Interviewer: The target is MgrA, a helix-turn-helix transcriptional regulator from Bacillota.

Target sequence: MPSIFDKYPYSLYIKVIAQRVREIIDQLLKEHGLNSSQAILLSHIHQSLEEQIEINRKFLEQTMALSGPSVTNLLNGLEKSGFITRSSNHTDGRNLRIDVTAKAKQYINGRSDAFSKSEELITQGMSDAEKAMFASLLTRAFENVEKQLLK

Starting 73-residue minibinder: QLHVTKRMILYMLRQMVADKERLRAHSKRKDAGDGSITEADEEQADDDLFGLWLFQQFMRNNPEFVEARLAEP

Backbone model:
């Protein structure tokens, strides 16, 4: 069969790279004992605590677009793995207090950022000029596709 | 120096809404014990959550840049 691509299989590369980058990020997150959903919830909890936002189950359900049972399962996993602690408020037993542990802070602050690492891997061996051109060409490709779909 | 256009930011904002809608629908099906949920459905939900998080992180880490881009004509 003749190739359906001209000289360069652009669509093939885009699809495969996106899939393999996601697999790398998932692997790096697993190295710290977390799956992707747990890592996302932990980051969200940490950011909310830094902003001094009161955390309850309804807040997490709404901001994460997750059901109550799903939030509960993820919180249980994070607590079991030592990334958060939970306690009830003595004056109101229905309120949830969540804190991140030193283990979580070390993971978030001092461990490799999986996304920063994946960005480094994608452009490894490229000069600064090559990276700038790559970004410009990716932007142009996105604009071409988006303009066609918005017609 | 970020190479992200206004059109890309608008795309991300639209996708965040769509991702949340799909995630909420999936969670409701799981809560109801919907036996028709497949492994592919679960994989899609993982992808939706990842995409939502990625776009949220970009917006939260670059608020002034995003605001400036959205203000362009």
């Amino acid at each position: 069969m003749p190739s359906i691509f001209d000289k360069y299989p652009y669509s093939l590369y885009i699809k495969v790279i996106a899939q393999r980058v996601r697999e790398i990020i998932d692997q790096l997150l697993k190295e710290h004992g977390l799956n992707s959903s747990q890592a996302i919830l932990l980051s969200h909890i940490h950011q909310s605590l830094e902003e001094q936002i009161e955390i309850n189950r309804k807040f997490l359900e709404q901001t994460m677009a997750l059901s109550g049972p799903s939030v509960t399962n993820l919180l249980n996993g994070l607590e079991k793995s030592g990334f958060i602690t939970r306690s009830s408020n003595h004056t109101d037993g229905r309120n949830l207090r969540i804190d991140v542990t030193a283990k979580a802070k070390q993971y978030i602050n001092g461990r490799s950022d999986a996304f920063s690492k994946s960005e480094e891997l994608i452009t490894q061996g490229m000069s600064d000029a090559e990276k700038a051109m790559f970004a410009s060409l990716l932007t142009r490709a996105f604009e071409n596709v988006e303009k066609q779909l918005l017609k | 120096q970020l190479h992200v256009t206004k059109r890309m930011i608008l795309y991300m904002l639209r996708q965040m809404v769509a991702d949340k809608e799909r995630l909420r629908a999936h969670s409701k099906r799981k809560d109801a014990g919907d036996g028709s949920i497949t492994e592919a459905d679960e994989e899609q939900a993982d992808d939706d959550l990842f995409g939502l998080w990625l776009f949220q992180q970009f917006m939260r880490n670059n608020p002034e840049f995003v605001e400036a881009r959205l203000a362009e004509p």

Where does the binder sit?

Designer: On a mostly helical site. Its opening loop and first helix meet the target around Phe142 and Glu143, and that helix continues to the target's Ala65 loop. Its second helix lies against the target's Arg22, Ile40 and Phe115. All structures and binding effects here are computed estimates that only experiments could confirm. Each design is compared with the parent, the best so far.

Interviewer: Binder Arg7, in the first helix, forms a salt bridge with target Glu143 and touches Phe142, Glu146 and the like-charged Lys147. Say whether histidine in its place raises predicted binding.

Designer: It doesn't; predicted binding is about flat, so the parent stays. Histidine hydrogen-bonds to Glu143 and still touches Glu146. Escaping Lys147's repulsion may offset losing the salt bridge.

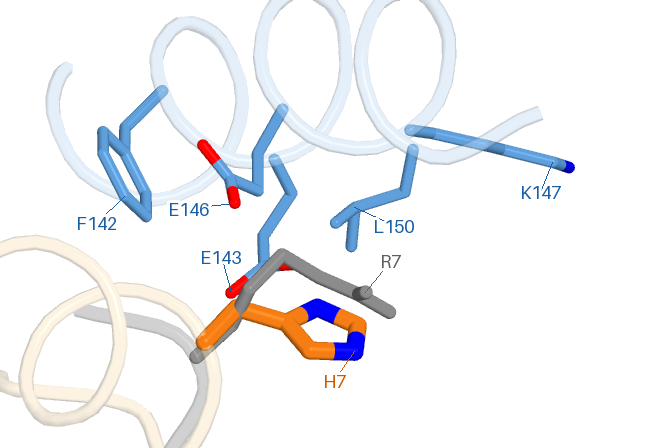
Histidine in place of Arg7 near target Glu143 and Glu146, with the old side chain gray, the new orange and target residues blue. Each close-up shows one of several predicted models, with close polar atoms joined by dashes; only those that persist from model to model count as bonds in the text.

Interviewer: In the second helix, Trp53 rests against target Ile40 and Phe115, and Gln57 hydrogen-bonds to target Gln47. I'm curious whether threonine in place of Trp53, with histidine in place of Gln57, holds the target more firmly.

Designer: No, less firmly, by prediction. Threonine keeps both neighbors, while histidine trades the hydrogen bond for contact with Phe115. The smaller side chain at 53 or the lost bond could be responsible.

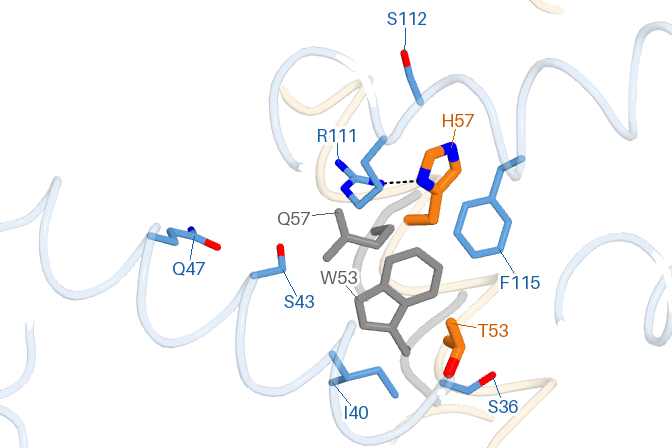
Threonine and histidine in place of Trp53 and Gln57, near target Ile40, Gln47 and Phe115.

Interviewer: First-helix Leu23 touches target Ala65, and second-helix Phe50 touches target Arg22, Ile25 and Phe115. Tag the design with lysine in place of Leu23 and leucine in place of Phe50: better, worse or tie.

Designer: Far worse, with no reliable binding pose predicted. Charging one greasy contact and shrinking another could each be costly, but I can't separate them.

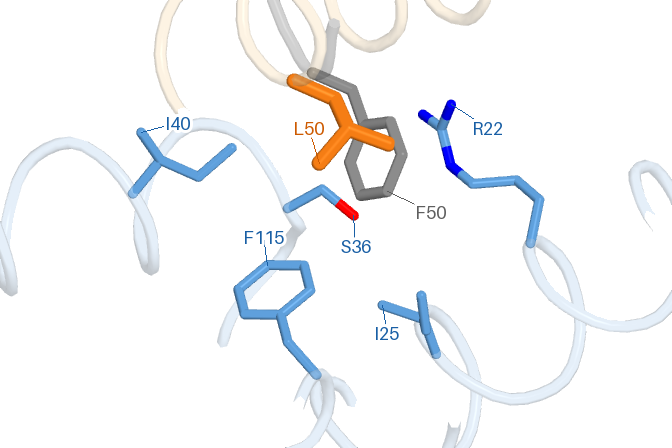
Leucine in place of Phe50, with target Arg22, Ile25 and Phe115.

Interviewer: First-helix Tyr11 lies against target Phe142 and Glu146. Does tryptophan there, with phenylalanine in place of Leu23 beside target Ala65, represent an improvement?

Designer: No, a predicted regression. Tryptophan adds a hydrogen bond to Glu146, phenylalanine moves to target Leu66, and binder Arg60 loses its hydrogen bond to target His44. Either larger ring may unsettle the fit.

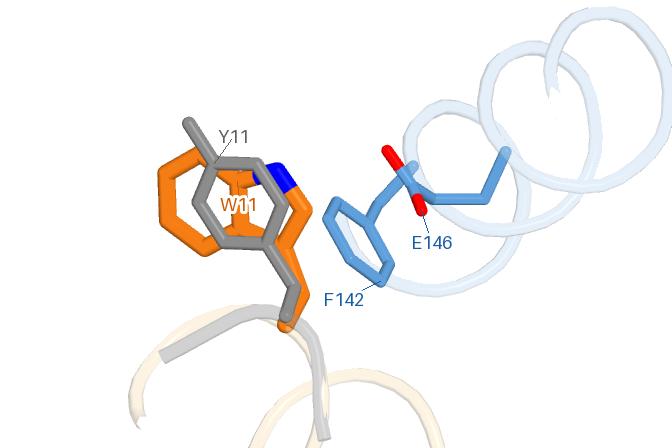
Tryptophan in place of Tyr11, beside target Phe142 and Glu146.

Interviewer: Met8, in the first helix, also touches target Phe142. Does tryptophan in its place hurt binding?

Designer: Yes, it hurts predicted binding. The ring still meets Phe142, but binder Arg60 again lets go of target His44, and binder Arg7 leaves target Lys147. Flexible methionine probably fits more easily than a rigid ring.

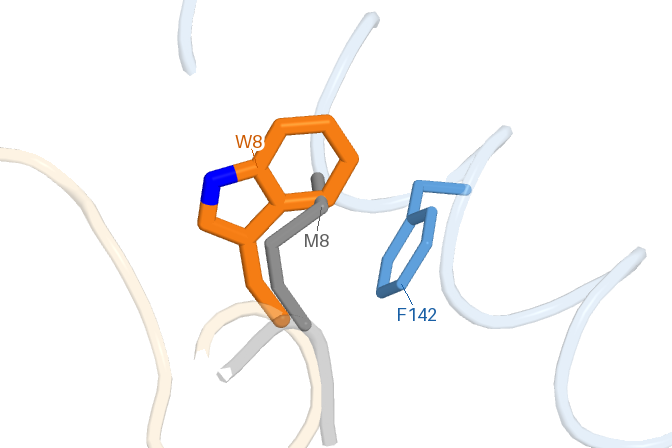
Tryptophan in place of Met8, beside target Phe142.

Interviewer: Say whether tyrosine in place of Trp53, against target Ile40 and Phe115, raises binding.

Designer: It does in the prediction, and this becomes the parent. Tyrosine keeps both contacts and adds a hydrogen bond to target Ser43. A ring with a hydroxyl tip seems to suit this greasy patch with its polar edge.

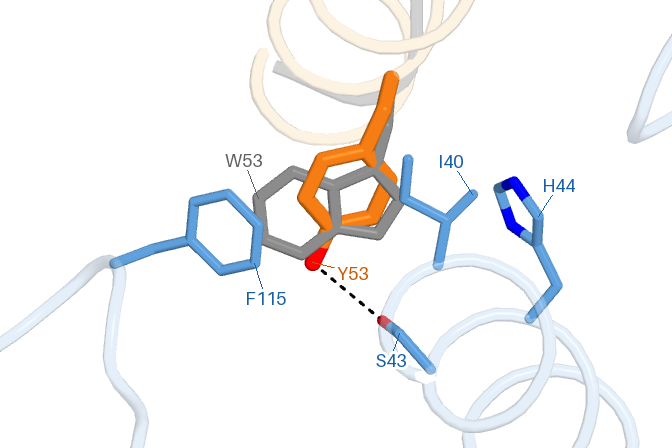
Tyrosine in place of Trp53, among target Ile40, Ser43, His44 and Phe115.

Interviewer: In this parent, second-helix Asn61 hydrogen-bonds to target Gln47. Does glutamate in its place leave the target bound more firmly?

Designer: No, the modelled hold is less firm. Glutamate makes no lasting target contact. The lost bond may contribute, and the added negative charge may itself be unwelcome.

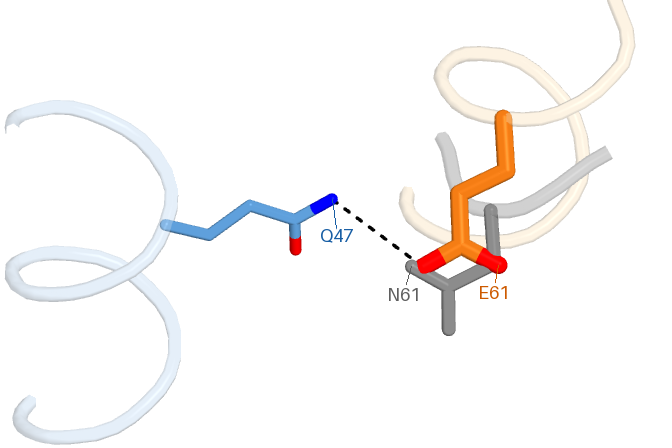
Glutamate in place of Asn61, near target Gln47.

Interviewer: In that helix, Leu49 touches target Ser37, Ile40 and Met64. Arg60 touches target Gln47, hydrogen-bonds to His44 and pairs with Glu51. Better, worse or tie for phenylalanine in place of Leu49 with tyrosine in place of Arg60?

Designer: Worse, as computed. Phenylalanine swaps Ile40 and Met64 for target Leu66, and tyrosine keeps only Gln47. New backbone hydrogen bonds elsewhere apparently don't compensate, though neither change can be blamed alone.

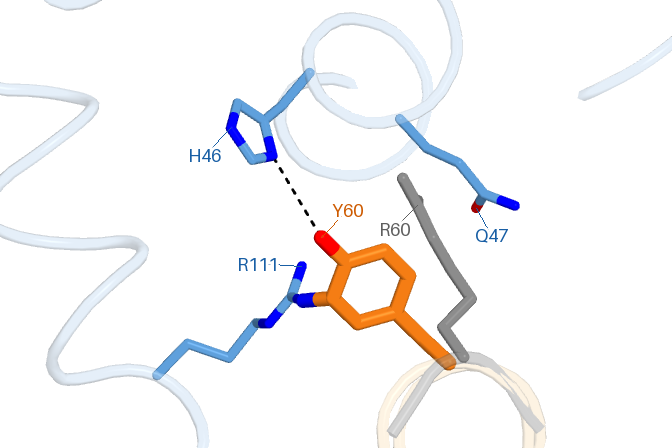
Tyrosine in place of Arg60 near target His46, Gln47 and Arg111, with the old binder laid onto the new pose.

Interviewer: Thr5, in the opening loop, hydrogen-bonds to target Glu143, and second-helix Asp47 forms a salt bridge with target Arg22. Is tyrosine in place of both an improvement?

Designer: No, a large predicted regression, with no dependable pose. Bulky rings replace short polar partners of charged target residues, and either loss could matter.

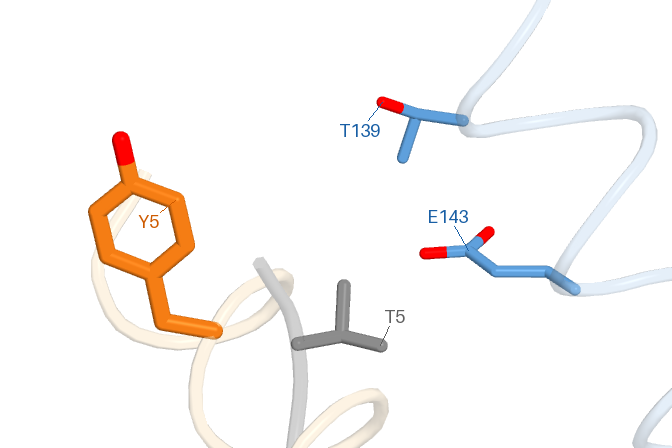
Tyrosine in place of Thr5, near target Thr139 and Glu143.

Interviewer: Second-helix Asp46 only grazes target Arg22. Does glutamate in its place hurt?

Designer: Yes, it hurts predicted binding greatly. Glutamate forms a salt bridge with Arg22, but the pose shifts: binder Leu49 leaves target Ile40, and binder Leu23 leaves target Ala65. The new pairing may come at the expense of the surrounding fit.

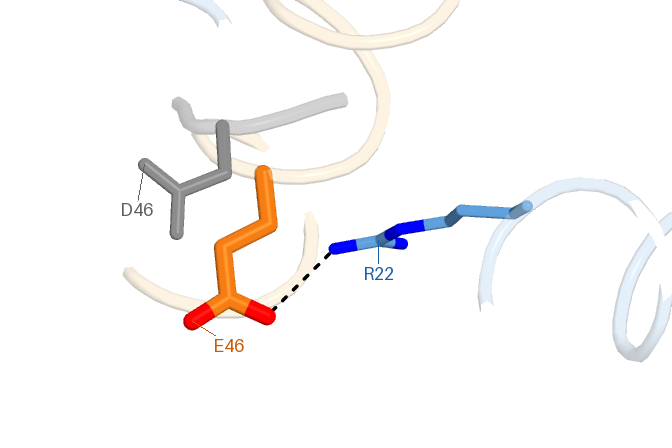
Glutamate in place of Asp46, beside target Arg22.

Interviewer: First-helix Asp19 has no consistent target contact. Say whether leucine in its place raises binding.

Designer: It does, by prediction, giving a new parent that also keeps Tyr53. Leucine makes no lasting contact either, so the interface doesn't explain the gain. It favors helices more than aspartate does and may steady the binder.

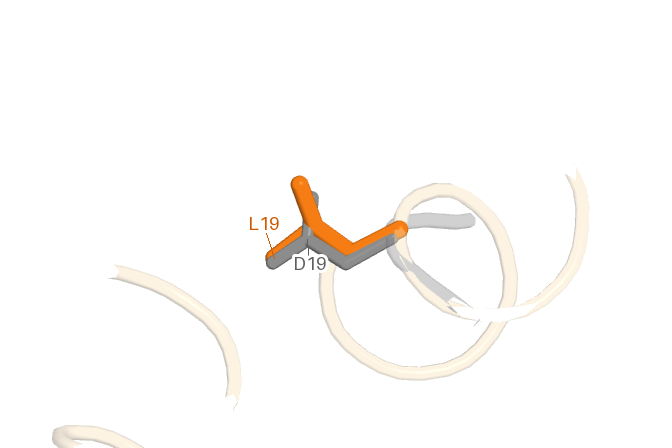
Leucine in place of Asp19, with no target residue close enough to draw.

Interviewer: In the second helix, Gln44 makes no regular target contact, while Phe50 touches target Arg22, Ile25 and Phe115. With glutamate in place of Gln44 and methionine in place of Phe50, is the target held more firmly?

Designer: Yes, more firmly in the model, and both changes carry forward. Glutamate stays free of the target, while methionine keeps Arg22 and Phe115 but loses Ile25. Its flexibility might help, but the credit belongs to the pair.

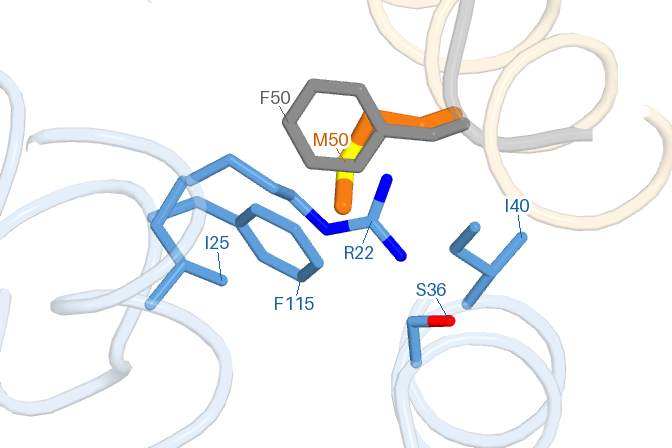
Methionine in place of Phe50, with target Arg22, Ile25 and Phe115.

Interviewer: Asp46 now brushes target Arg22, Ser36 and Ser37. How do you tag glutamate in its place in this parent?

Designer: Worse, by prediction. The salt bridge with Arg22 forms again without paying off. Both results suggest that the shorter side chain fits this spot better.

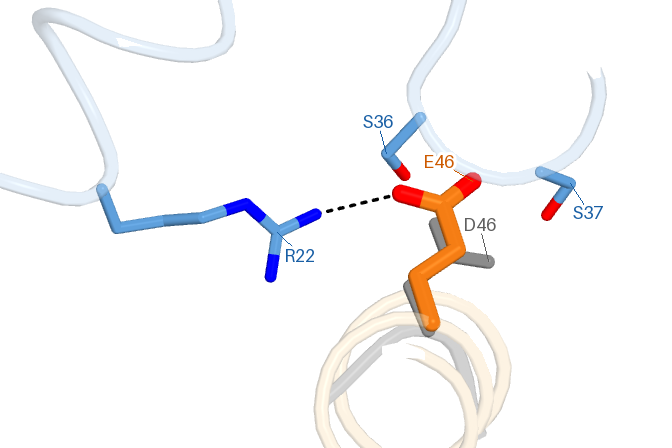
Glutamate in place of Asp46, near target Arg22, Ser36 and Ser37.

Interviewer: Is phenylalanine in place of Leu49 an improvement on its own, against target Ser37, Ile40 and Met64?

Designer: No, a large predicted regression. It keeps those neighbors and adds target Leu66, while binder Tyr53 loses touch with target His44. The ring is probably too bulky, which also fits the earlier paired design.

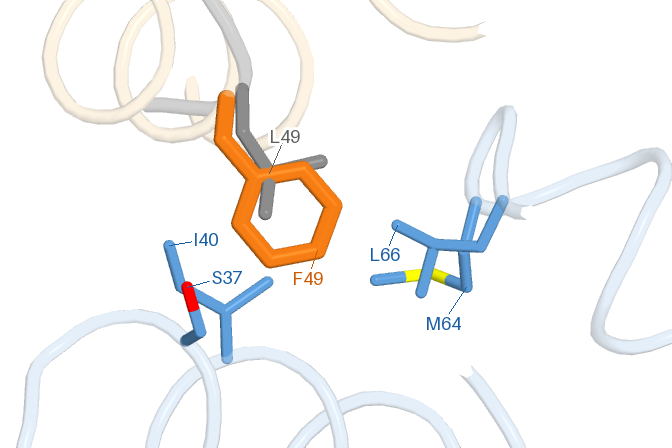
Phenylalanine in place of Leu49, among target Ser37, Ile40, Met64 and Leu66.

Interviewer: Second-helix Glu39 has no stable target contact. Does alanine in its place hurt?

Designer: No, predicted binding is essentially unchanged, and the parent stays. Alanine makes no lasting contact either, so this charge seems dispensable.

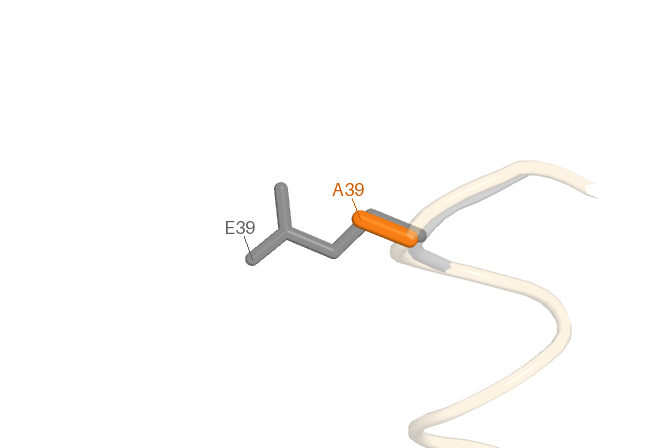
Alanine in place of Glu39, with no target residue close enough to draw.

Interviewer: Say whether isoleucine in place of Leu49, facing target Ser37, Ile40 and Met64, raises binding.

Designer: It doesn't; it sharply lowers predicted binding. Only the Ile40 contact remains. Isoleucine is leucine's size but branches nearer the backbone, so shape seems to matter here as well as bulk.

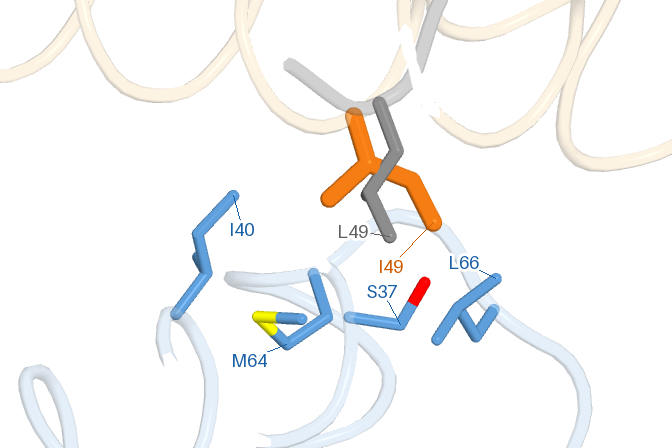
Isoleucine in place of Leu49, with target Ser37, Ile40, Met64 and Leu66.

Interviewer: Second-helix Gly51 makes no steady contact with the target. Does threonine in its place give a firmer hold?

Designer: No, about as firm in the prediction, so the parent stays. Threonine doesn't engage the target either, and there appears to be room for it.

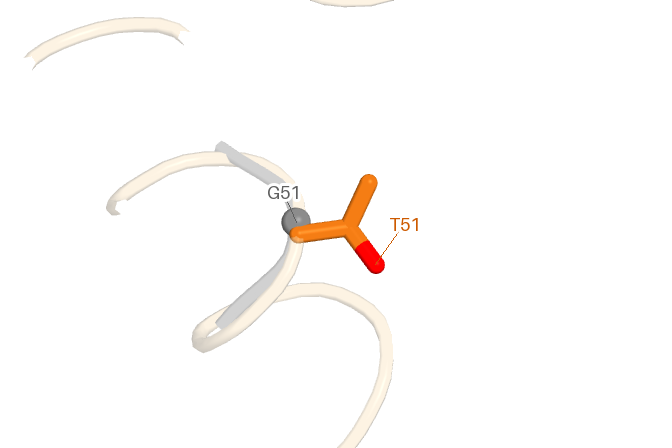
Threonine in place of Gly51, with no target residue close enough to draw.

Interviewer: In this parent, neither loop residue Gly35 nor Asn61 keeps a target contact. Tag alanine in place of Gly35 with glutamate in place of Asn61.

Designer: Far worse, as predicted. Neither new residue engages the target, so contacts don't explain it. The loop may need glycine's flexibility, but glutamate at 61 is also unfavorable alone in the earlier parent.

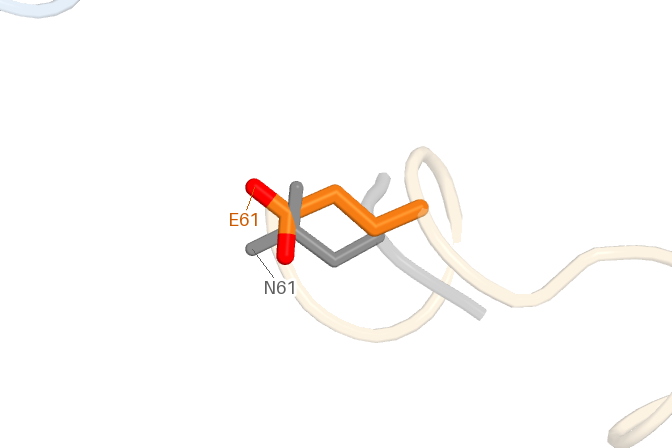
Glutamate in place of Asn61, with no target residue close enough to draw.

Interviewer: Which design is best overall?

Designer: The one with leucine in place of Asp19, glutamate in place of Gln44, methionine in place of Phe50 and tyrosine in place of Trp53. It is predicted to bind far better than the start, with a confidently modelled interface.

Final sequence: QLHVTKRMILYMLRQMVALKERLRAHSKRKDAGDGSITEADEEEADDDLMGLYLFQQFMRNNPEFVEARLAEP

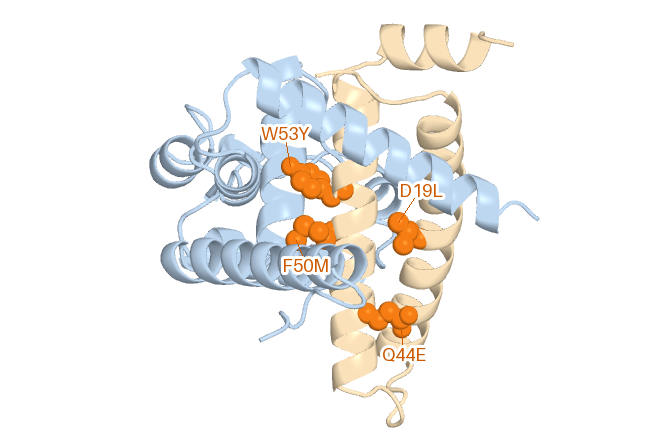
The final complex, with the target pale blue, the binder pale orange and the changed side chains as orange spheres.

Interviewer: What does this target want from a binder?

Designer: The predictions favor a closely fitted hydrophobic patch on the second helix: leucine at 49 against target Ile40 and Met64, methionine at 50 against Phe115, and tyrosine at 53 reaching Ser43. Around it, the best design pairs Asp47 with target Arg22, Gln57 with target Gln47, and Arg60 with target Glu51.

Elsewhere it keeps Met8 and Tyr11 against target Phe142, Leu23 against target Ala65, and polar partners at 5 and 7 for the target's acidic Glu143. Away from the interface, leucine is favored over aspartate at 19.

The predictions argue against tryptophan at 8, phenylalanine or isoleucine at 49, and glutamate at 46 or 61. Here an extra salt bridge or a larger ring seems to be worth less than a side chain that fits.